The surface we are looking at belongs to a UBP-type domain-containing protein. The nanobody covered a stretch of its N-terminal loop, a group of aromatic side chains, loops carrying acidic residues, and one face of a helix.

Here is the target: MAGVGDWKHIKKAECPHIADLKEDTTSEKDACEVCGFNEDLRICLTCGKVFCCESHNAHNTEHFKSSDHPFVKPHKCDYNWLWCYKCNAFLEF

And here is the starting nanobody: QVQLQESGGGLVQPGGSLRLSCAASGFTISDSTLSWVRQAPGEGREWVSSIIVYKGTTYYADSVKGRFTIARDNVKNTLYLLMDSLKSDDTAVYYCAKYDKSYQSPFGYSYWGQGTQVTVSS

Here is the predicted structure of the unmutated complex.
Amino acid sequence: MAGVGDWKHIKKAECPHIADLKEDTTSEKDACEVCGFNEDLRICLTCGKVFCCESHNAHNTEHFKSSDHPFVKPHKCDYNWLWCYKCNAFLEF
Amino acid sequence: QVQLQESGGGLVQPGGSLRLSCAASGFTISDSTLSWVRQAPGEGREWVSSIIVYKGTTYYADSVKGRFTIARDNVKNTLYLLMDSLKSDDTAVYYCAKYDKSYQSPFGYSYWGQGTQVTVSS
């Protein structure tokens, strides 16, 4: 099973899209704002909207393609990674 | 129970084409979101393409857009990746992926195939 360490990583300083990142973004939402699925959620770190991911209907990726907002992180869980869709990689701090 | 088996890789010259297949068992692909992911030597895994099968909606990484096509055959329970205009940077092991709940990846990921090697060399 692949975990965070198996995926491509770049250093945060090397990501050219950082201007769109709002690192302190939070949300009280506990479900996907499109379909209501309430597990395995992602939060957009540009606008704060919350979505399901590819384990369900992939509304996180749909949001990226429609809004061009490149950053997501896991929402309401203990994991703390940062993904950039445009770099197609995790960001290392 | 869930099993994914990739095939169709090989050695090809730049500008060439290949079709990868992923035979799925233990689940019905028409109910799933499926992806292709690749891993070049010494690098981490890189997402390539996804399909939300019941919608027919497809997404591509920018590095492959316009060159690769993700497709499926629901009757054969099989996912495909049609690769055209291949470049040396496309050299990698290609994996078919089924998503389940996981906070350990951006895509909520649980199942991989064994991979199929694609080598693009001049």

All the structures and binding outcomes that follow were computed, and none was measured. Residues are numbered sequentially along each chain, not by an antibody scheme.

At the start, the binder's CDR2 lay along the target's helix and the loop before it, CDR3 reached the target's W81, W83 and F90, and framework residues gathered around the target's W7.

The first candidate combined Y54T and S110T, and the takeaway was that predicted binding improved over the start. In CDR2, Y54 had rested against the target's N57 and hydrogen-bonded to it, while the smaller threonine only grazed it. In CDR3, position 110 traded a faint contact with the target's M1 for faint ones with A2 and W7. These contacts did not explain the gain or say which mutation earned it. Both were carried forward.

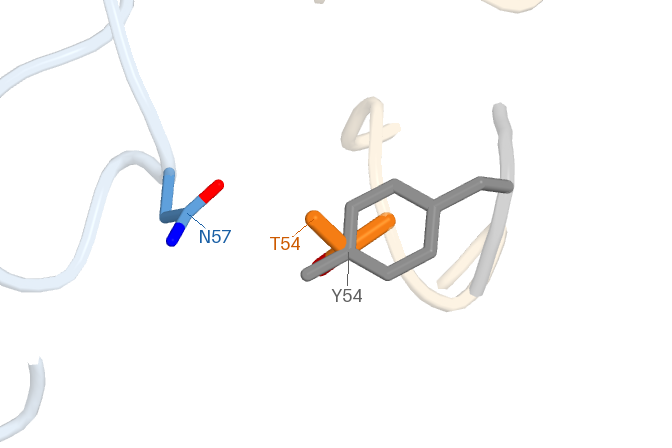
Y54T beside the target's N57, with the old side chain in gray, the new one in orange and the target in blue. Throughout, dashed lines are the polar contacts of just the one model drawn; the text goes by what most predictions agree on, which may be fewer bonds.

Adding I52L was predicted to leave binding about the same. This CDR2 isoleucine had leaned on the target's N57 and A58, and leucine leaned on E54 and A58 instead. With the same size and hydrophobic character, it seemed simply to exchange one neighbor for another. Isoleucine stayed.

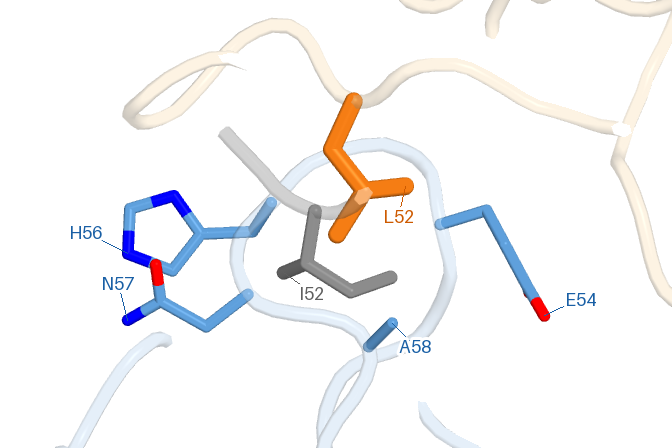
I52L with the target's E54, H56, N57 and A58.

When Y103R was introduced into the best design so far, predicted binding declined. This CDR3 tyrosine had nestled among the target's D40, L41, P74, C77 and Y79, hydrogen-bonding to the backbone of the first two. Arginine kept the Y79 contact and formed a salt bridge with the target's D78, but that was apparently poor compensation for a well-seated ring.

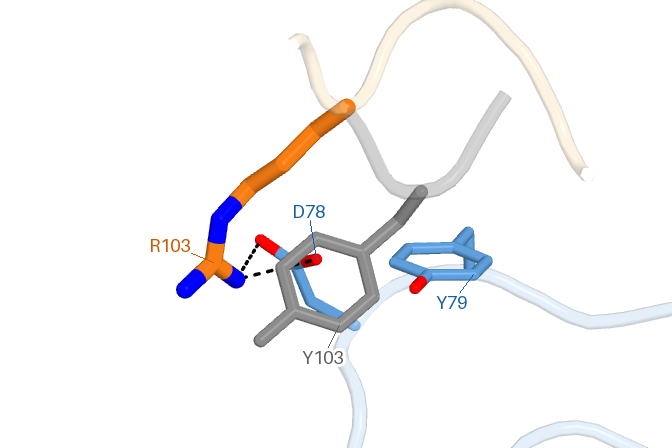
Y103R with the target's D78 and Y79, the old binder laid onto the new pose.

As long as Y59G and Y109Q were included, the binder was predicted to fall far short of the best design so far. Y59, in CDR2, had covered T61, E62 and K65 on the target's helix, whereas Y109, in CDR3, had only brushed the target's M1. The candidate could not be placed reliably. Stripping the ring from the helix was a plausible cause, but only an inference.

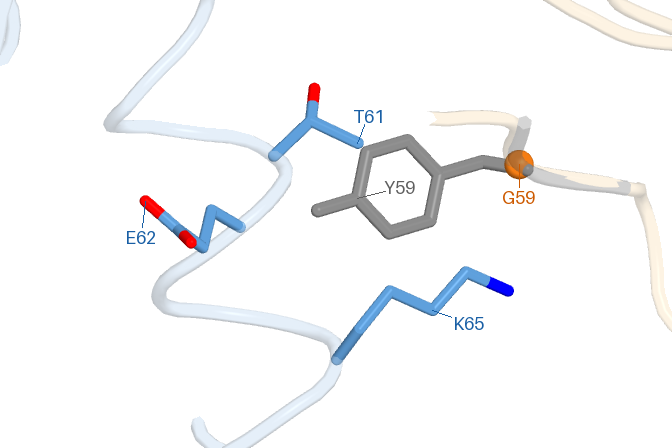
Y59G laid onto the earlier design's pose, with the target's T61, E62 and K65.

The binder with T57N and P106F was a stronger predicted hit than the best design so far. In CDR3, P106 had sat against the target's W81, W83 and F90. Phenylalanine kept those partners and reached the target's V4, though a backbone hydrogen bond to R42 went. In CDR2, the binder's new N57 just reached the target's E62, and nearby Y59 gained a hydrogen bond to that glutamate. Either broader hydrophobic contact or a better hold on the helix could have helped. Both mutations were kept.

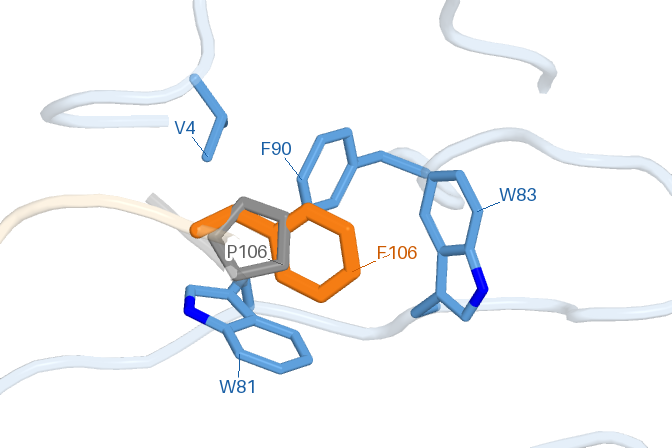
P106F with the target's V4, W81, W83 and F90, the old binder laid onto the new pose.

For Q104M, the takeaway was that modelled binding deteriorated. This CDR3 glutamine had only skimmed the target's Y79, and methionine skimmed Y79 and G3. Such light contacts explained little, although a hydrophobic side chain generally offers little unless it can be buried.

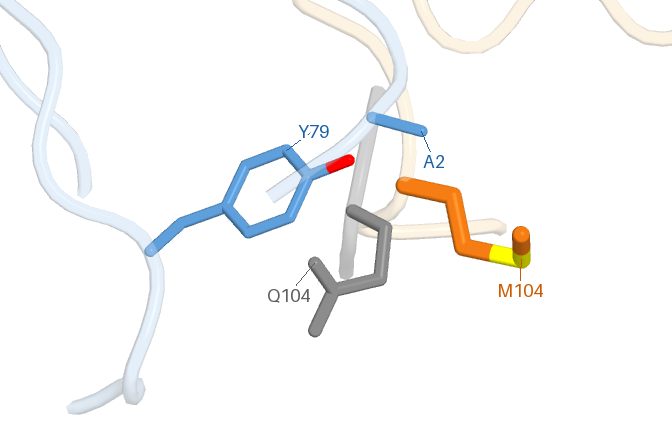
Q104M with the target's A2 and Y79.

Adding Y59K was expected to make binding far weaker. Tyrosine had spread across the target's A58, T61, E62 and K65, with a hydrogen bond to E62. Lysine made a salt bridge to E62 but otherwise rested only against T61. This time position 59 changed alone, and the result suggested that the helix favored a broad ring over a complementary charge.

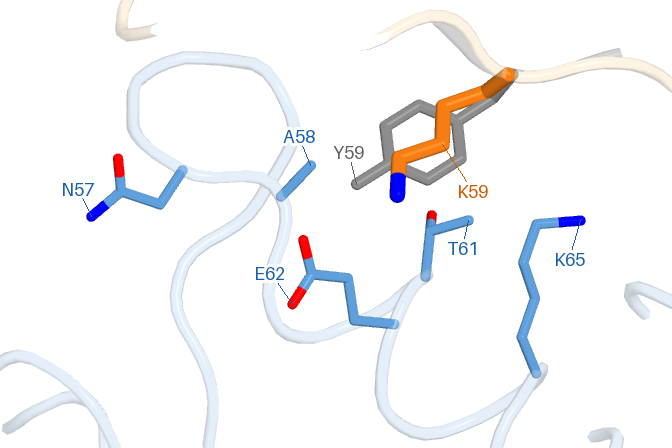
Y59K with the target's N57, A58, T61, E62 and K65.

When T54L and Y109S went into the best design so far, predicted binding fell sharply. By now the binder's T54 had settled against the target's H56 and N57, hydrogen-bonding to the H56 backbone and to N57, and Y109 lay against the target's W7. Neither replacement kept a consistent contact. Leucine lacks threonine's hydroxyl and serine lacks tyrosine's ring, so either loss could have mattered.

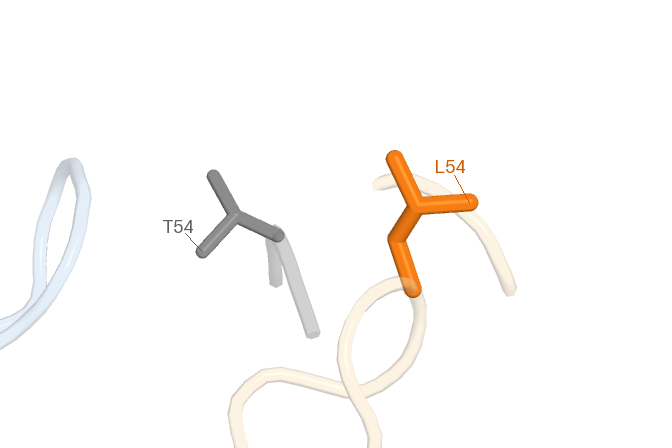
T54L, the old binder laid onto the new pose, with no target residue close enough to draw.

With S105L and Y109H included, the binder was expected to trail the best design so far by a wide margin. In CDR3, S105 had merely grazed the target's Y79, while leucine met V4 and made a backbone hydrogen bond to R42. But histidine kept little of tyrosine's contact with the target's W7, and over in CDR2, T54 lost its hydrogen bonds. The local gain seemed to be outweighed by those losses.

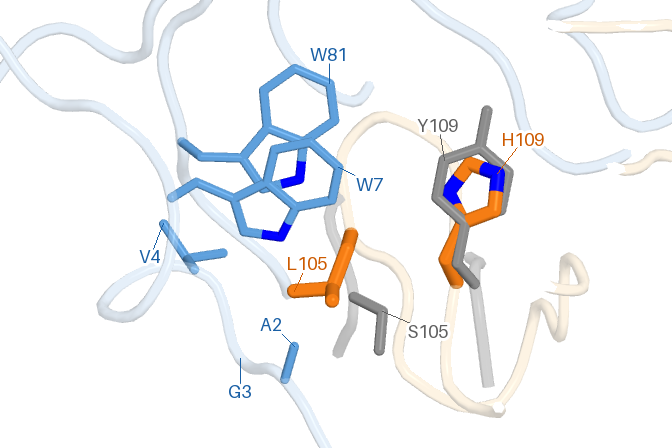
S105L and Y109H with the target's A2, G3, V4, W7 and W81.

The binder with F107M and Y109R was a much weaker predicted hit than the best design so far. Both CDR3 rings had lain against the target's W7, and F107 had also met W83. No trustworthy pose emerged, so the new contacts were unknown. Flexible chains may have been poor substitutes for flat rings against these tryptophans.

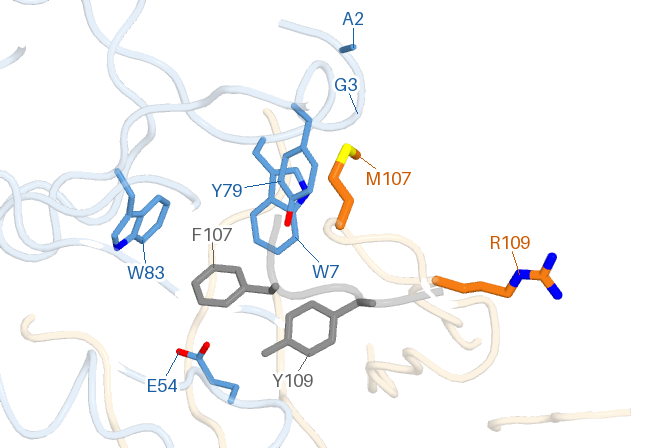
F107M and Y109R laid onto the earlier design's pose, with the target's A2, G3, W7, E54, Y79 and W83.

The takeaway for Q104W with F106I was that computed binding deteriorated badly. For all its bulk, tryptophan only exchanged a light touch on the target's Y79 for light touches on A2 and G3. Isoleucine kept the target's V4, W81 and F90, adding G3 and a backbone hydrogen bond to W81, but lost W83. The binder's I52 and T54 also slipped from the target's E54 and H56, so the cost may have extended beyond CDR3.

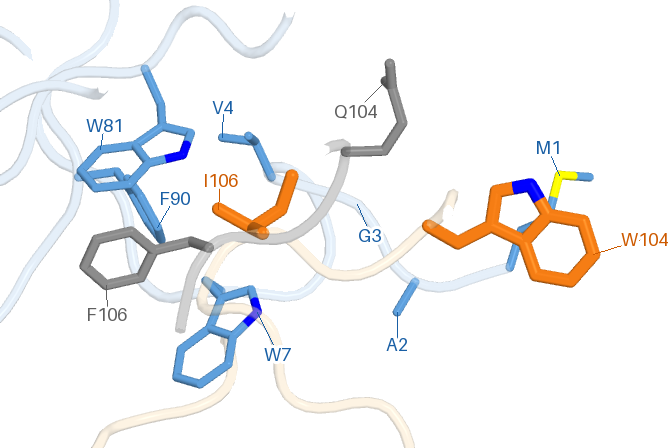
F106I and Q104W with the target's M1, A2, G3, V4, W7, W81 and F90.

Adding T33N and F106Y was predicted to weaken binding. In CDR1, T33 had pressed against the target's E54 and bonded to its backbone. Asparagine gave up that packing but hydrogen-bonded to the backbone of E54, S55 and H56. Tyrosine at 106 lost the target's V4 and gained hydrogen bonds to W83 and, through its backbone, R42. Meanwhile the binder's T54 let go of the target's H56. Notice that new hydrogen bonds did not guarantee a better design.

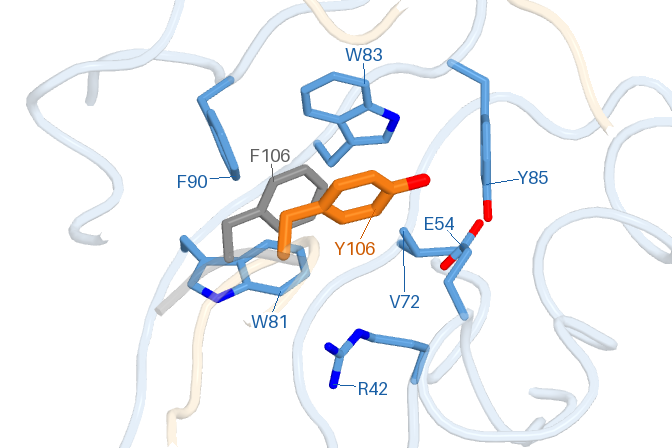
F106Y with the target's R42, E54, V72, W81, W83, Y85 and F90.

When T54Y and Q104K were introduced, modelled binding declined from the best design so far. The restored tyrosine found no lasting contact where threonine had held the target's H56 and N57. Lysine, like glutamine, only brushed the target's Y79, and it approached D40 without forming a salt bridge. Position 54 showed the clearer loss, though this pair could not separate the effects.

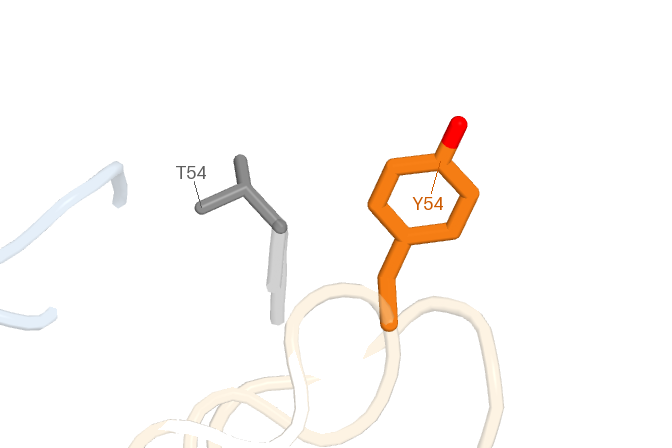
T54Y, the old binder laid onto the new pose, with no target residue near enough to show.

As long as it carried T54Y and F106P, the binder was predicted to do far worse than the best design so far. Both mutations restored starting residues, and the pose shifted. Tyrosine kept a hydrogen bond to the target's N57 but lost H56. Proline stayed on the aromatic patch and recovered its backbone bond to the target's R42, but lost V4. The binder's N57 was still present, and evidently could not make up the difference.

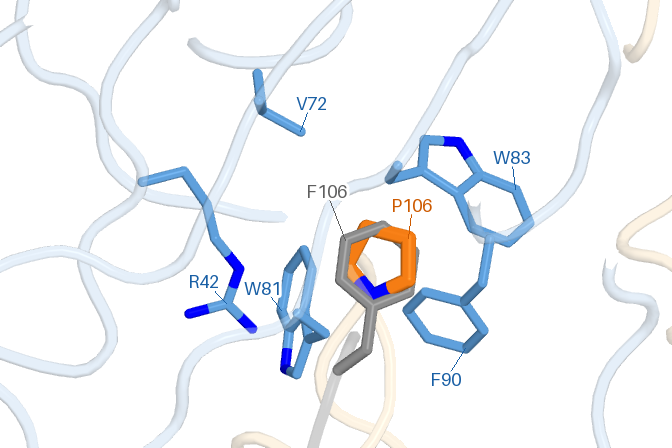
F106P with the target's R42, V72, W81, W83 and F90, the old binder laid onto the new pose.

The binder with F106D was a stronger predicted hit than the best design so far. Phenylalanine had contacted the target's V4, W81, W83 and F90, while aspartate rested only against G3 and formed no salt bridge. But next door, the binder's F107 gained contact with the target's W81. One reading is that a small, charged residue stayed off the aromatic patch and let its neighbor settle there. The mutation was carried forward.

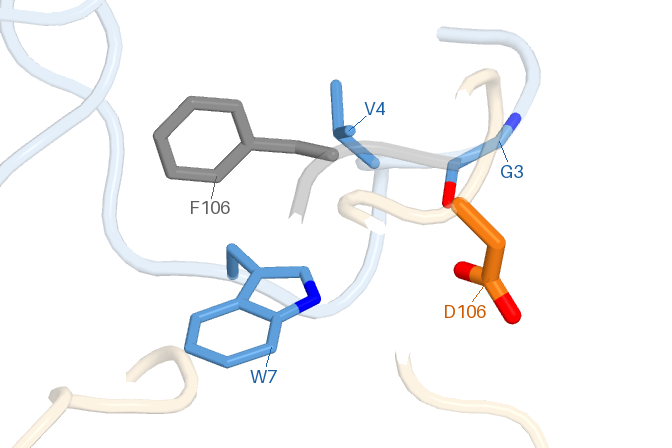
F106D with the target's G3, V4 and W7, the old binder laid onto the new pose.

For D106Q with Y109M, the takeaway was poorer predicted binding. Glutamine left the target's G3 for W81, W83 and F90, and hydrogen-bonded to R42 and E54. Methionine lay against the target's M1 instead of W7. The pose moved, and CDR2 lost I52's contacts with the target's E54 and A58, along with T54's bond to the H56 backbone. Richer contacts at one position seemed to come at the expense of the overall fit.

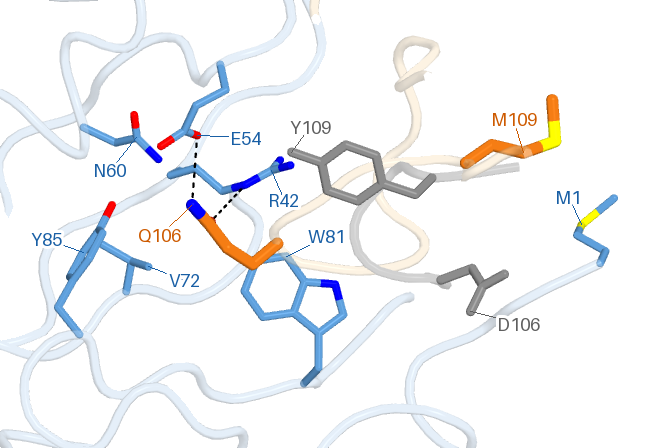
D106Q and Y109M with the target's M1, R42, E54, N60, V72, W81 and Y85, the old binder laid onto the new pose.

Adding T54Y on its own was expected to make binding weaker. Threonine had fitted closely against the target's H56 and N57 and hydrogen-bonded to both, whereas tyrosine hardly reached either. The binder's K55 picked up a bond to the target's N57, but I52 lost the target's A58. Here position 54 was isolated, and the likely lesson was that this loop suited a hydroxyl on a short side chain.

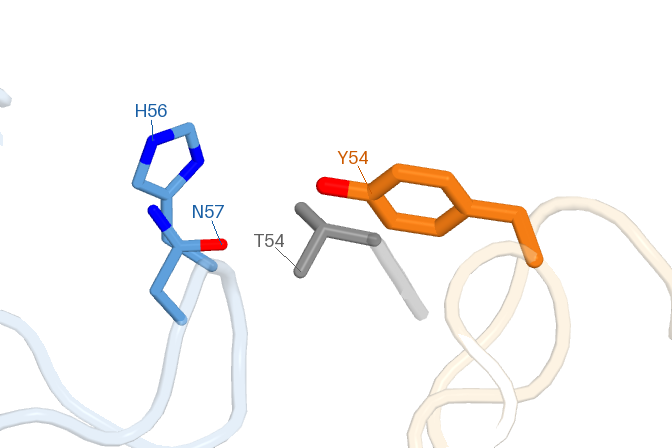
T54Y with the target's H56 and N57, the old binder laid onto the new pose.

When Y59F and F107W were introduced into the best design so far, predicted binding dropped steeply. Without its hydroxyl, the ring at 59 kept the target's A58 and T61 but lost E62 and K65, including the hydrogen bond to E62. The larger ring at 107 kept the target's W81, W83 and F90 but lost W7. The binder's T54 also came away from the target's H56. Both mutations looked conservative, yet each shed contacts, and either could have been responsible.

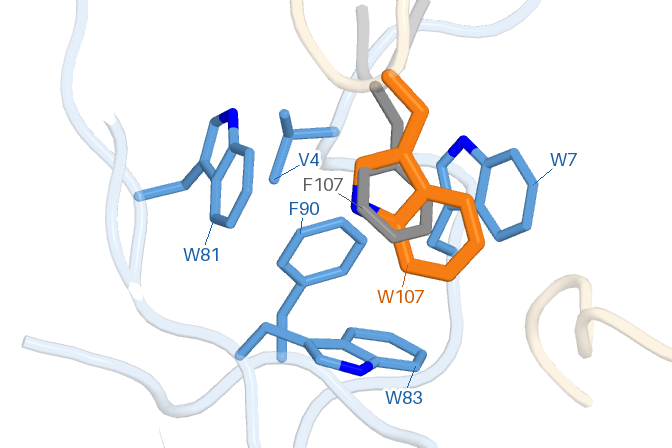
F107W with the target's V4, W7, W81, W83 and F90.

The best design overall was therefore the one that emerged from F106D. Relative to the start, it carried Y54T, T57N, P106D and S110T, and it was predicted to bind far better, with a confidently modelled interface.

Here is its sequence: QVQLQESGGGLVQPGGSLRLSCAASGFTISDSTLSWVRQAPGEGREWVSSIIVTKGNTYYADSVKGRFTIARDNVKNTLYLLMDSLKSDDTAVYYCAKYDKSYQSDFGYTYWGQGTQVTVSS

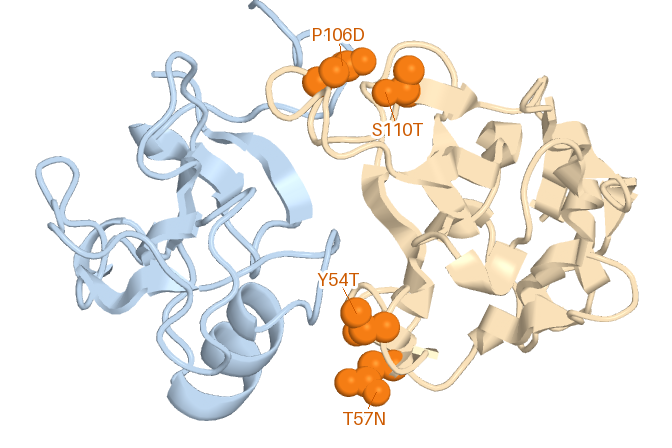
The whole final complex, with the target in pale blue, the binder in pale orange and the side chains that differ from the start as orange spheres.

So what did this target want from a binder? In CDR2, the predictions favored a short hydrogen-bonding threonine at 54, against the target's H56 and N57, and a tyrosine at 59, spread over the helix and bonded to the target's E62. Either isoleucine or leucine served at 52.

In CDR3, they favored aspartate over phenylalanine at 106, with the binder's F107 spanning the target's W7, W81, W83 and F90. They also preferred tyrosine to arginine at 103 and glutamine to methionine at 104. The binder's Y109 joined framework residues V37, R45 and W112 around the target's W7. Every candidate that replaced F107 or Y109 fared worse, although neither was changed alone, and T57N and S110T were likewise never isolated.

What the predictions argued against was trading a well-seated ring for a salt bridge, putting bulk at 54, and gaining local contacts while CDR2 lost its hold on the target's loop from E54 to A58.